The target was Cmr5, a CRISPR type III-B/RAMP module-associated protein from Aquificaceae.

Target sequence: MRMKEQIRAGKAYSFVEEVKNTKDSIEGKYKSLAKRLPQMITQNGLLSTLSFLKSKGKGEHELLLKHICEYLAEELSLEKKDCKYLIKELLNMNLERYMFISQEAIYFAIWLKRIAEGELEDDTP

Starting nanobody, numbered sequentially along the chain: QVQLVESGGGLVQAGASLRLSCAASGSLSGILILLMGWYRQAPGKQRELVAAILIWDDSINYADSVKGRFTISRDRAKNMVYLQMNSLKPEDTAVYYCNFVFAFGFLLSGSWGQGTQVTVSS

Here is the predicted structure of the unmutated complex.
């Protein structure tokens, strides 16, 4: 039996390990973006944050978007883990459930920030 | 805060075409539009989806009763949504409403137009 915090940390660690095994140029950029993620969600809301990441397209924004969508899709027990189906589910939620999953996203983002700070390297000038 | 205005309704004969338009007005500052759609309500019936565009990837969903006859589209620059209705049938008679779903800060909300009447005579 796992505590919910252990699950959040484990998923964040898995995603950060994926980043470490990706191209060198993306690691520092992903770290920088992950450090801002909790504030982006608390200031702009979950749906606005996801849409912003999508609008930037490639690179670290795309990877972070993929990781958030995968985590939240698992939290909602969705069969399909891609962002399109997550967005559709979010748009059909009542307010109470949307606020719940938004808070889950913030908790995950805090863990992702913490682990990225400890495990990922800054950009080399 | 977001106000929607439909236009293009009217009385037509079966088999004819109509094009509905919906324009958003008011302050759009801080608004992220996520869905644009058309619903309809016939007298004594519940409001039902006709067609919608998911802004995330521009994917479209149609009610089965209008597939192949109706086409939804949007103007990305003007935040307008359209419904081209071809091969109209008496059973398409209803008030047609446009609906936008949007995020504003931490809130998920929506706006509805006042509706436009479409009447299809035999």
């Amino acid at each position: 039996m796992r505590m919910k915090e252990q699950i959040r940390a484990g998923k964040a660690y898995s995603f950060v390990e994926e980043v470490k095994n990706t191209k060198d140029s993306i690691e520092g950029k992903y770290k920088s973006l992950a450090k801002r993620l909790p504030q982006m969600i608390t200031q702009n809301g979950l749906l606005s944050t996801l849409s912003f990441l999508k609008s930037k397209g490639k690179g670290e924004h795309e990877l972070l978007l993929k990781h958030i969508c995968e985590y939240l899709a698992e939290e909602l027990s969705l069969e399909k883990k891609d962002c399109k189906y997550l967005i559709k589910e979010l748009l059909n939620m009542n307010l109470e459930r949307y606020m719940f999953i938004s808070q889950e996203a913030i908790y995950f983002a805090i863990w992702l920030k913490r682990i990225a700070e400890g495990e990922l390297e800054d950009d080399t000038p | 805060q977001v106000q929607l205005v439909e236009s293009g309704g009217g009385l037509v004969q079966a088999g004819a075409s109509l094009r509905l338009s919906c324009a958003a007005s008011g302050s759009l500052s801080g608004i992220l539009i996520l869905l644009m759609g058309w619903y309809r309500q016939a007298p004594g019936k519940q409001r039902e989806l006709v067609a919608a565009i998911l802004i995330w990837d521009d994917s479209i969903n149609y009610a089965d009763s209008v597939k192949g006859r109706f086409t939804i589209s949007r103007d990305r620059a003007k935040n307008m949504v359209y419904l081209q209705m071809n091969s109209l049938k008496p059973e398409d008679t209803a008030v047609y409403y446009c609906n936008f779903v949007f995020a504003f800060g931490f809130l998920l909300s929506g706006s509805w137009g006042q509706g436009t009447q479409v009447t299809v005579s035999s």

All structures and binding outcomes here were computed predictions, not measurements.

## Variant 1: L54Y

In the presence of L54Y, predicted binding appeared enhanced. In the binder's CDR2, Leu54 had rested against target Lys88; tyrosine kept that contact and also reached Leu91. The broader packing presumably outweighed the loss of a salt bridge between binder Asp57 and target Lys84. This became the current lead.

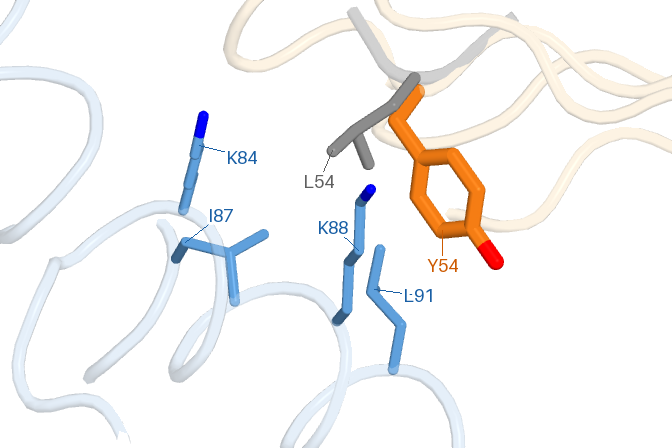
L54Y near target Lys84, Lys88 and Leu91, with the old side chain gray, the new one orange and target residues blue. Each close-up shows one of several predicted models, with close polar atoms joined by dashes; a bond that most other predictions lack is treated as absent in the text.

## Variant 2: W56Y

For the W56Y variant, modelled binding deteriorated sharply. Trp56 in CDR2 had spanned target Leu50, Lys54, Leu65, Cys83, Lys84 and Ile87. With tyrosine, no reliable complex emerged, suggesting that the smaller, more polar ring could not fill this largely nonpolar site.

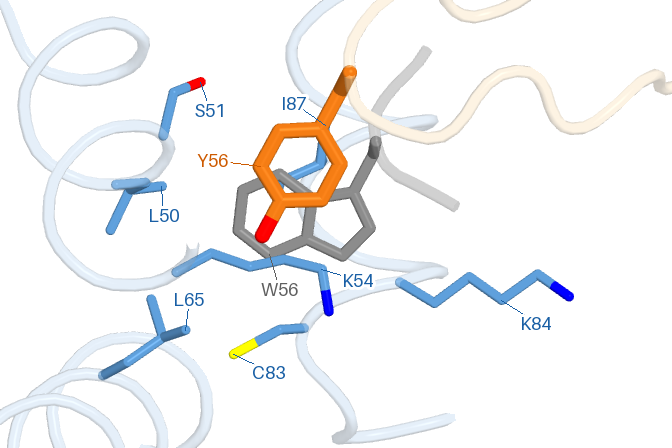
W56Y among target Leu50, Lys54, Leu65, Cys83 and Ile87.

## Variant 3: D57V

With D57V, the nanobody was predicted to bind far less tightly. Its Asp57 had only grazed target Lys84, yet valine left it without a convincing placement. The contacts did not explain this, though an acid may suit the nearby target lysines.

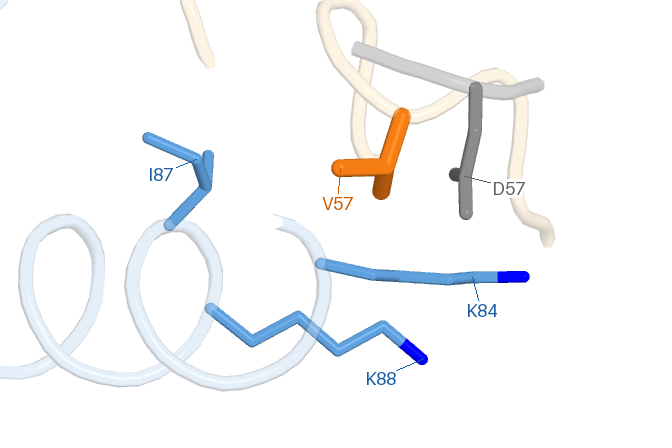
D57V beside target Lys84, Ile87 and Lys88.

## Variant 4: L108K

The binder carrying L108K far outperformed the current lead in predicted binding. Leu108 in CDR3 had lain against target Leu91 and Tyr98. Lysine kept both, reached Leu47, and hydrogen-bonded to the backbone of Leu90, Leu91 and Met93. Its aliphatic stem apparently stood in for leucine while its amine capped the free carbonyls at a helix end.

Binder Tyr54 also gained a hydrogen bond to target Asn92, while binder Leu32 and Phe106 slipped off target Ser48 and Gly45, respectively. The swap was kept.

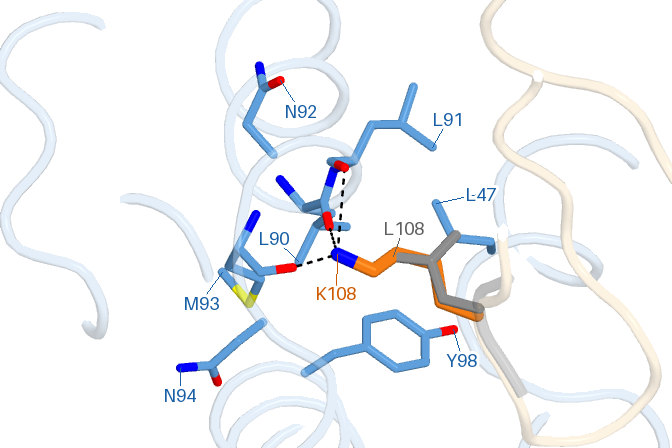
L108K with target Leu47, Leu90, Leu91, Met93 and Tyr98.

## Variant 5: Y54Q

In the presence of Y54Q, computed binding appeared greatly diminished. Glutamine still met target Leu91 but lost the tyrosine's packing against Lys88 and its hydrogen bond to Asn92. Binder Trp56 also lost target Lys84. A flexible amide seemed a poor substitute for the ring's broad face.

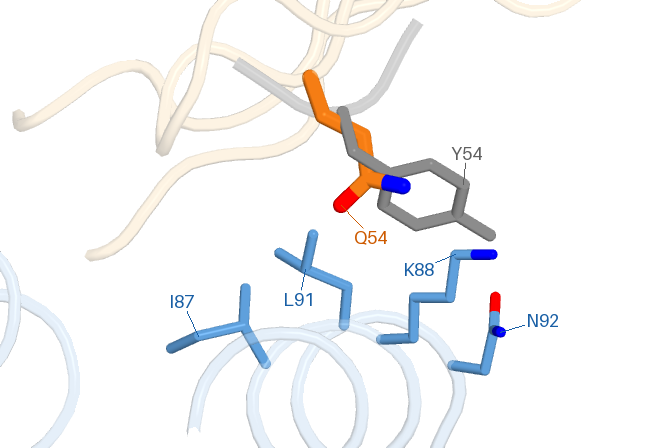
Y54Q near target Lys88, Leu91 and Asn92.

## Variant 6: L35F, V101T and F106Y

For the variant combining L35F, V101T and F106Y, predicted binding deteriorated badly. Binder Leu35 and Val101 had only brushed target Leu91, while binder Phe106 had leaned on target Thr42. The new complex was too uncertain to read, and no single swap could be blamed.

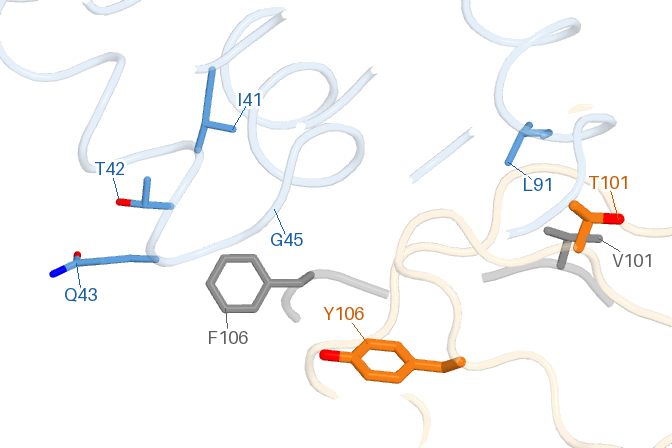
F106Y and V101T laid onto the earlier pose, near target Thr42, Gly45 and Leu91.

## Variant 7: Y54K

With Y54K, the binder was expected to bind much less tightly. It adopted a different pose, in which Lys54 merely skimmed target Ser14 and the contacts with Lys88, Leu91 and Asn92 were gone. A positive charge beside target Lys88 was plausibly unwelcome.

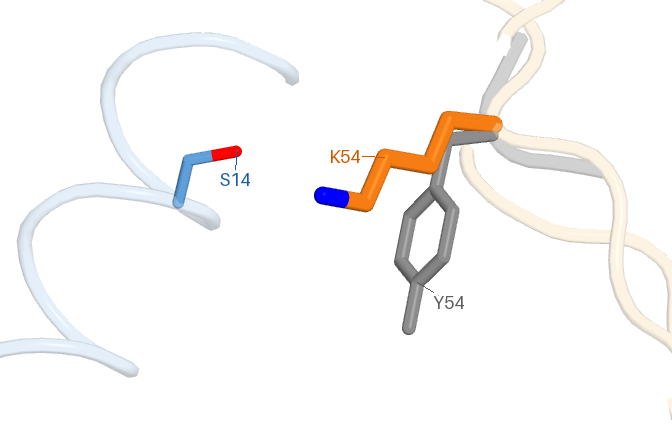
Y54K near target Ser14, with the old binder laid onto the new pose.

## Variant 8: G105A

The G105A binder fell far short of the current lead in modelled binding. Gly105 in CDR3 had made only glancing contact with target Asn44 and Gly45, and alanine gave no dependable pose. Perhaps there was no room for a methyl group, or the loop needed glycine's backbone freedom.

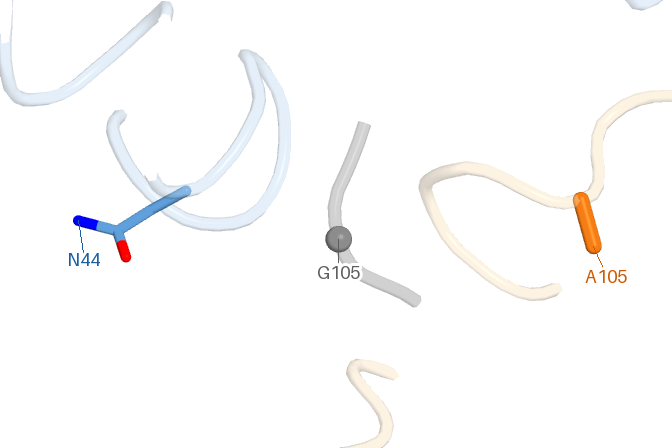
G105A laid onto the earlier pose, beside target Asn44.

## Variant 9: L34Q and K108S

In the presence of L34Q and K108S, predicted binding appeared severely diminished. Leu34 in CDR1 had covered target Leu47 and Leu91, as had binder Lys108, and no credible complex remained. Glutamine would put polarity on that greasy patch, and serine was probably too short for the backbone hydrogen bonds, but the effects could not be separated.

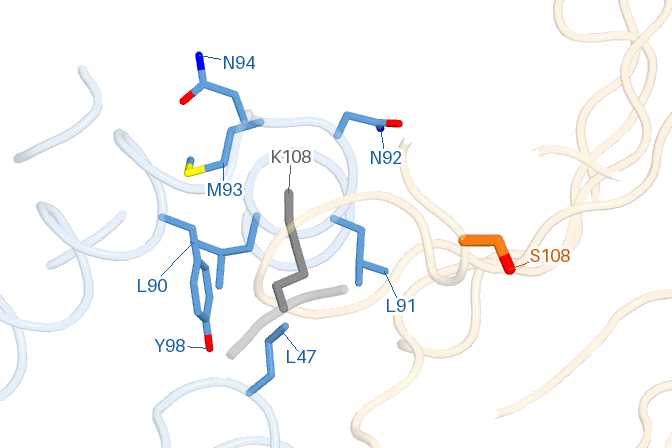
K108S laid onto the earlier pose, near target Leu90, Leu91, Met93 and Tyr98.

## Variant 10: L34M and F102Y

For the variant with L34M and F102Y, computed binding improved. Binder Met34 retained target Leu47 and Leu91 and extended to Ile87, whereas binder position 102 made no consistent contact with either ring. Methionine's reach was the more visible explanation, though neither swap was tested alone. Both entered the current lead.

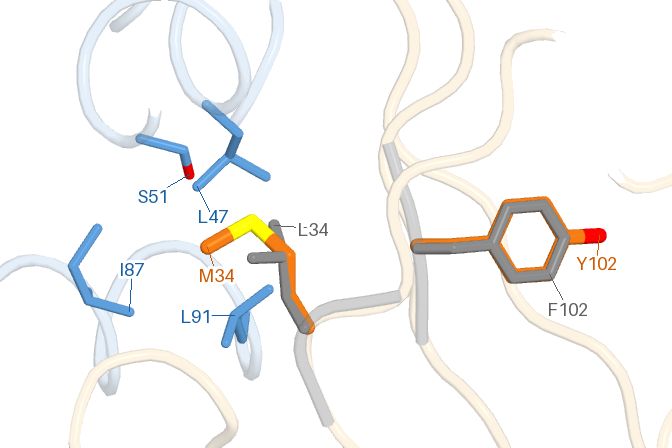
L34M and F102Y with target Leu47, Ile87 and Leu91.

## Variant 11: Y54L

With Y54L, the binder was predicted to bind about as tightly as before. Leucine gave up target Leu91 and the Asn92 hydrogen bond, lying against Lys84 and Lys88. Binder Asp57 and Ser59 now engaged target Lys84, and binder Val101 settled onto target Leu91. These gains may have offset tyrosine's earlier advantage. The current lead kept Tyr54.

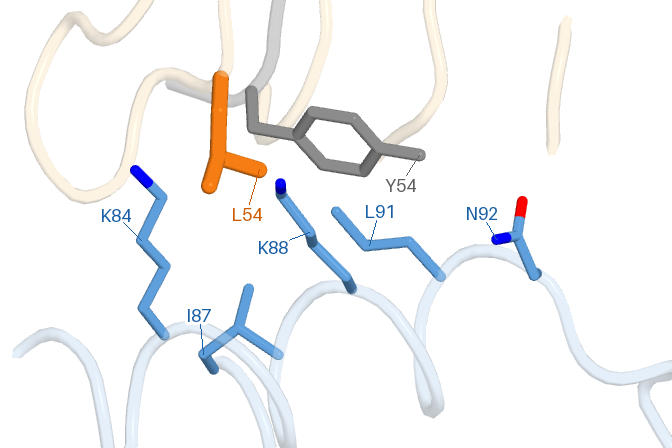
Y54L near target Lys84, Lys88, Leu91 and Asn92.

## Variant 12: M34F, Y54L and F106P

Carrying M34F, Y54L and F106P, the binder badly underperformed the current lead in predicted binding, and could not be placed reliably. Y54L alone had been tolerated, so suspicion fell on the other swaps or the combination. Phenylalanine might have crowded target Leu47, Ile87 and Leu91, while proline removed a ring that had contacted target Met99, Ser102 and Ile106 and might have distorted CDR3.

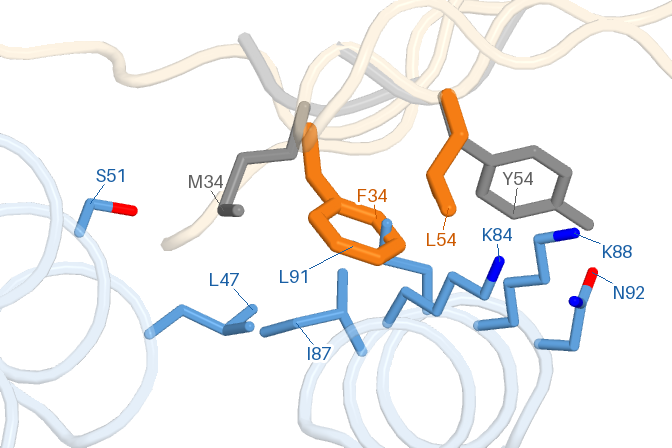
M34F and Y54L laid onto the earlier pose, near target Leu47, Ile87, Lys88 and Leu91.

## Variant 13: M34L and Y54S

In the presence of M34L and Y54S, modelled binding appeared much weaker. Binder Leu34 no longer reached target Ile87, and Ser54 made no lasting contact. Since Leu34 had served in earlier leads, losing the tyrosine was the likelier main cause, although serine was not tried alone.

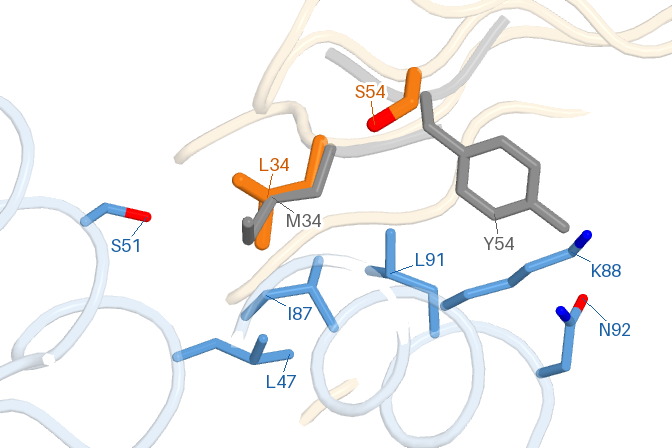
M34L and Y54S with target Leu47, Ile87, Lys88 and Leu91.

## Variant 14: V101I, F106I and S109L

For the variant with V101I, F106I and S109L, all in CDR3, predicted binding improved. Binder Ile106 kept target Met99 and traded target Ser102 and Ile106 for Gly45. Binder position 101 still only grazed target Leu91, and position 109 still lacked a stable contact. Binder Leu107 moved from target Met99 to Leu95, and binder Tyr54 lost its hydrogen bond to target Asn92. The loop may have seated better, but the contacts singled out no cause. All three swaps were carried forward.

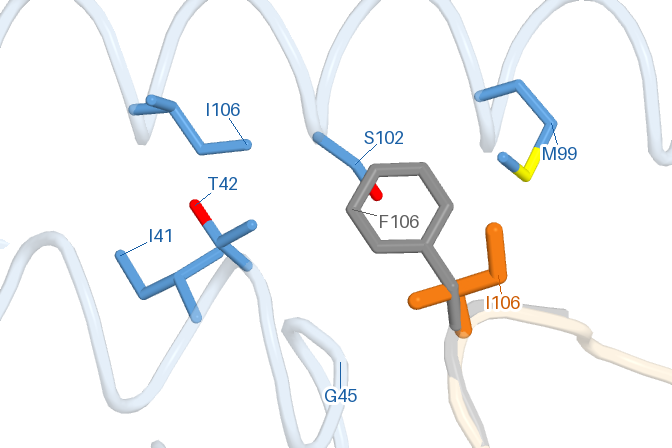
F106I near target Gly45, Met99, Ser102 and Ile106.

## Variant 15: D57E

With D57E, the binder was expected to bind about as tightly as the current lead. The longer acid lay along target Lys84 and formed a salt bridge with Lys88. The cost of ordering and desolvating those side chains may have cancelled the gain, and Asp57 stayed.

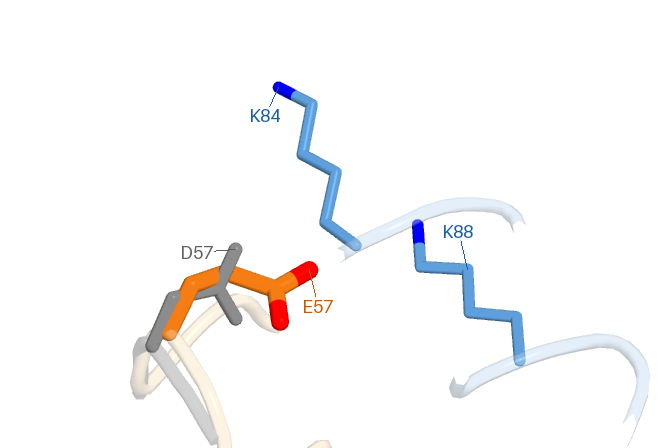
D57E beside target Lys84 and Lys88.

## Variant 16: K108G

The K108G binder trailed the current lead by a wide margin in computed binding. Glycine lost the packing against target Leu47, Leu91 and Tyr98 along with the backbone hydrogen bonds, and binder Leu107 came off target Leu95. This supported a role for Lys108 as the anchor of CDR3.

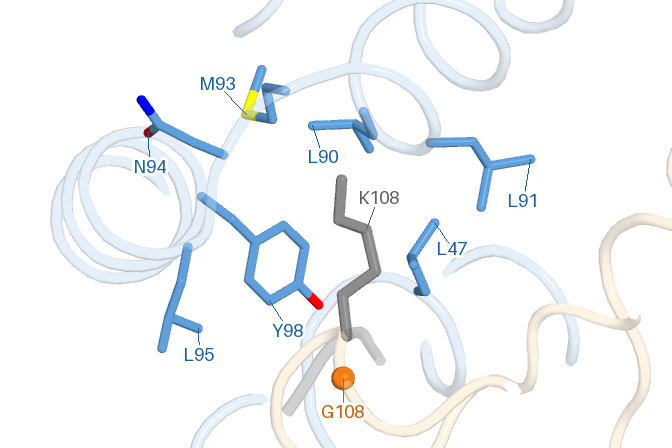
K108G with target Leu47, Leu91, Met93, Leu95 and Tyr98.

## The best design and what the target favors

Variant 14 was best overall, carrying L34M, L54Y, V101I, F102Y, F106I, L108K and S109L. Its interface was confidently modelled, and its predicted binding far exceeded that of the starting nanobody.

Final sequence: QVQLVESGGGLVQAGASLRLSCAASGSLSGILIMLMGWYRQAPGKQRELVAAIYIWDDSINYADSVKGRFTISRDRAKNMVYLQMNSLKPEDTAVYYCNFIYAFGILKLGSWGQGTQVTVSS

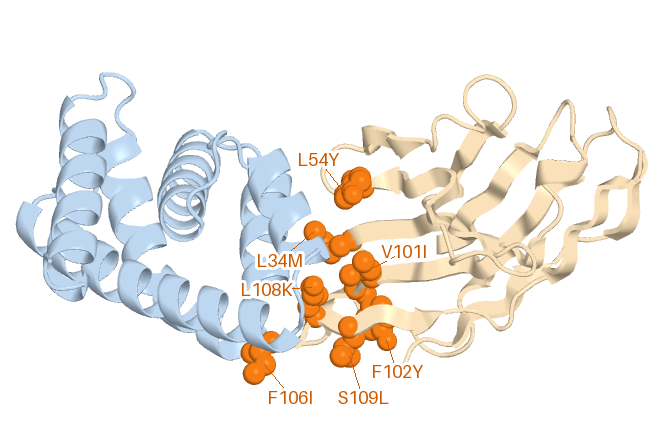
The final complex, with the target pale blue, the binder pale orange and side chains that differ from the start as orange spheres.

The predictions favored covering the target's hydrophobic patch around Leu47, Ile87 and Leu91. The clearest gain came from lysine at binder position 108, which combined packing with hydrogen bonds to a helix end. The binder also did best with tryptophan at 56, tyrosine or leucine at 54 against target Lys88, and methionine or leucine at 34. In its CDR3, Gly105 was best left alone, while nonpolar Ala103, Ile106 and Leu107 extended the interface. Either acid served at 57, where an added salt bridge brought no clear benefit.

The predictions disfavored an amide or positive charge at 54, a smaller ring at 56, valine at 57, alanine at 105 and removal of the side chain at 108. Serine at 54 or 108, glutamine or phenylalanine at 34, and tyrosine or proline at 106 fared poorly only alongside other swaps, so the case against each was weaker.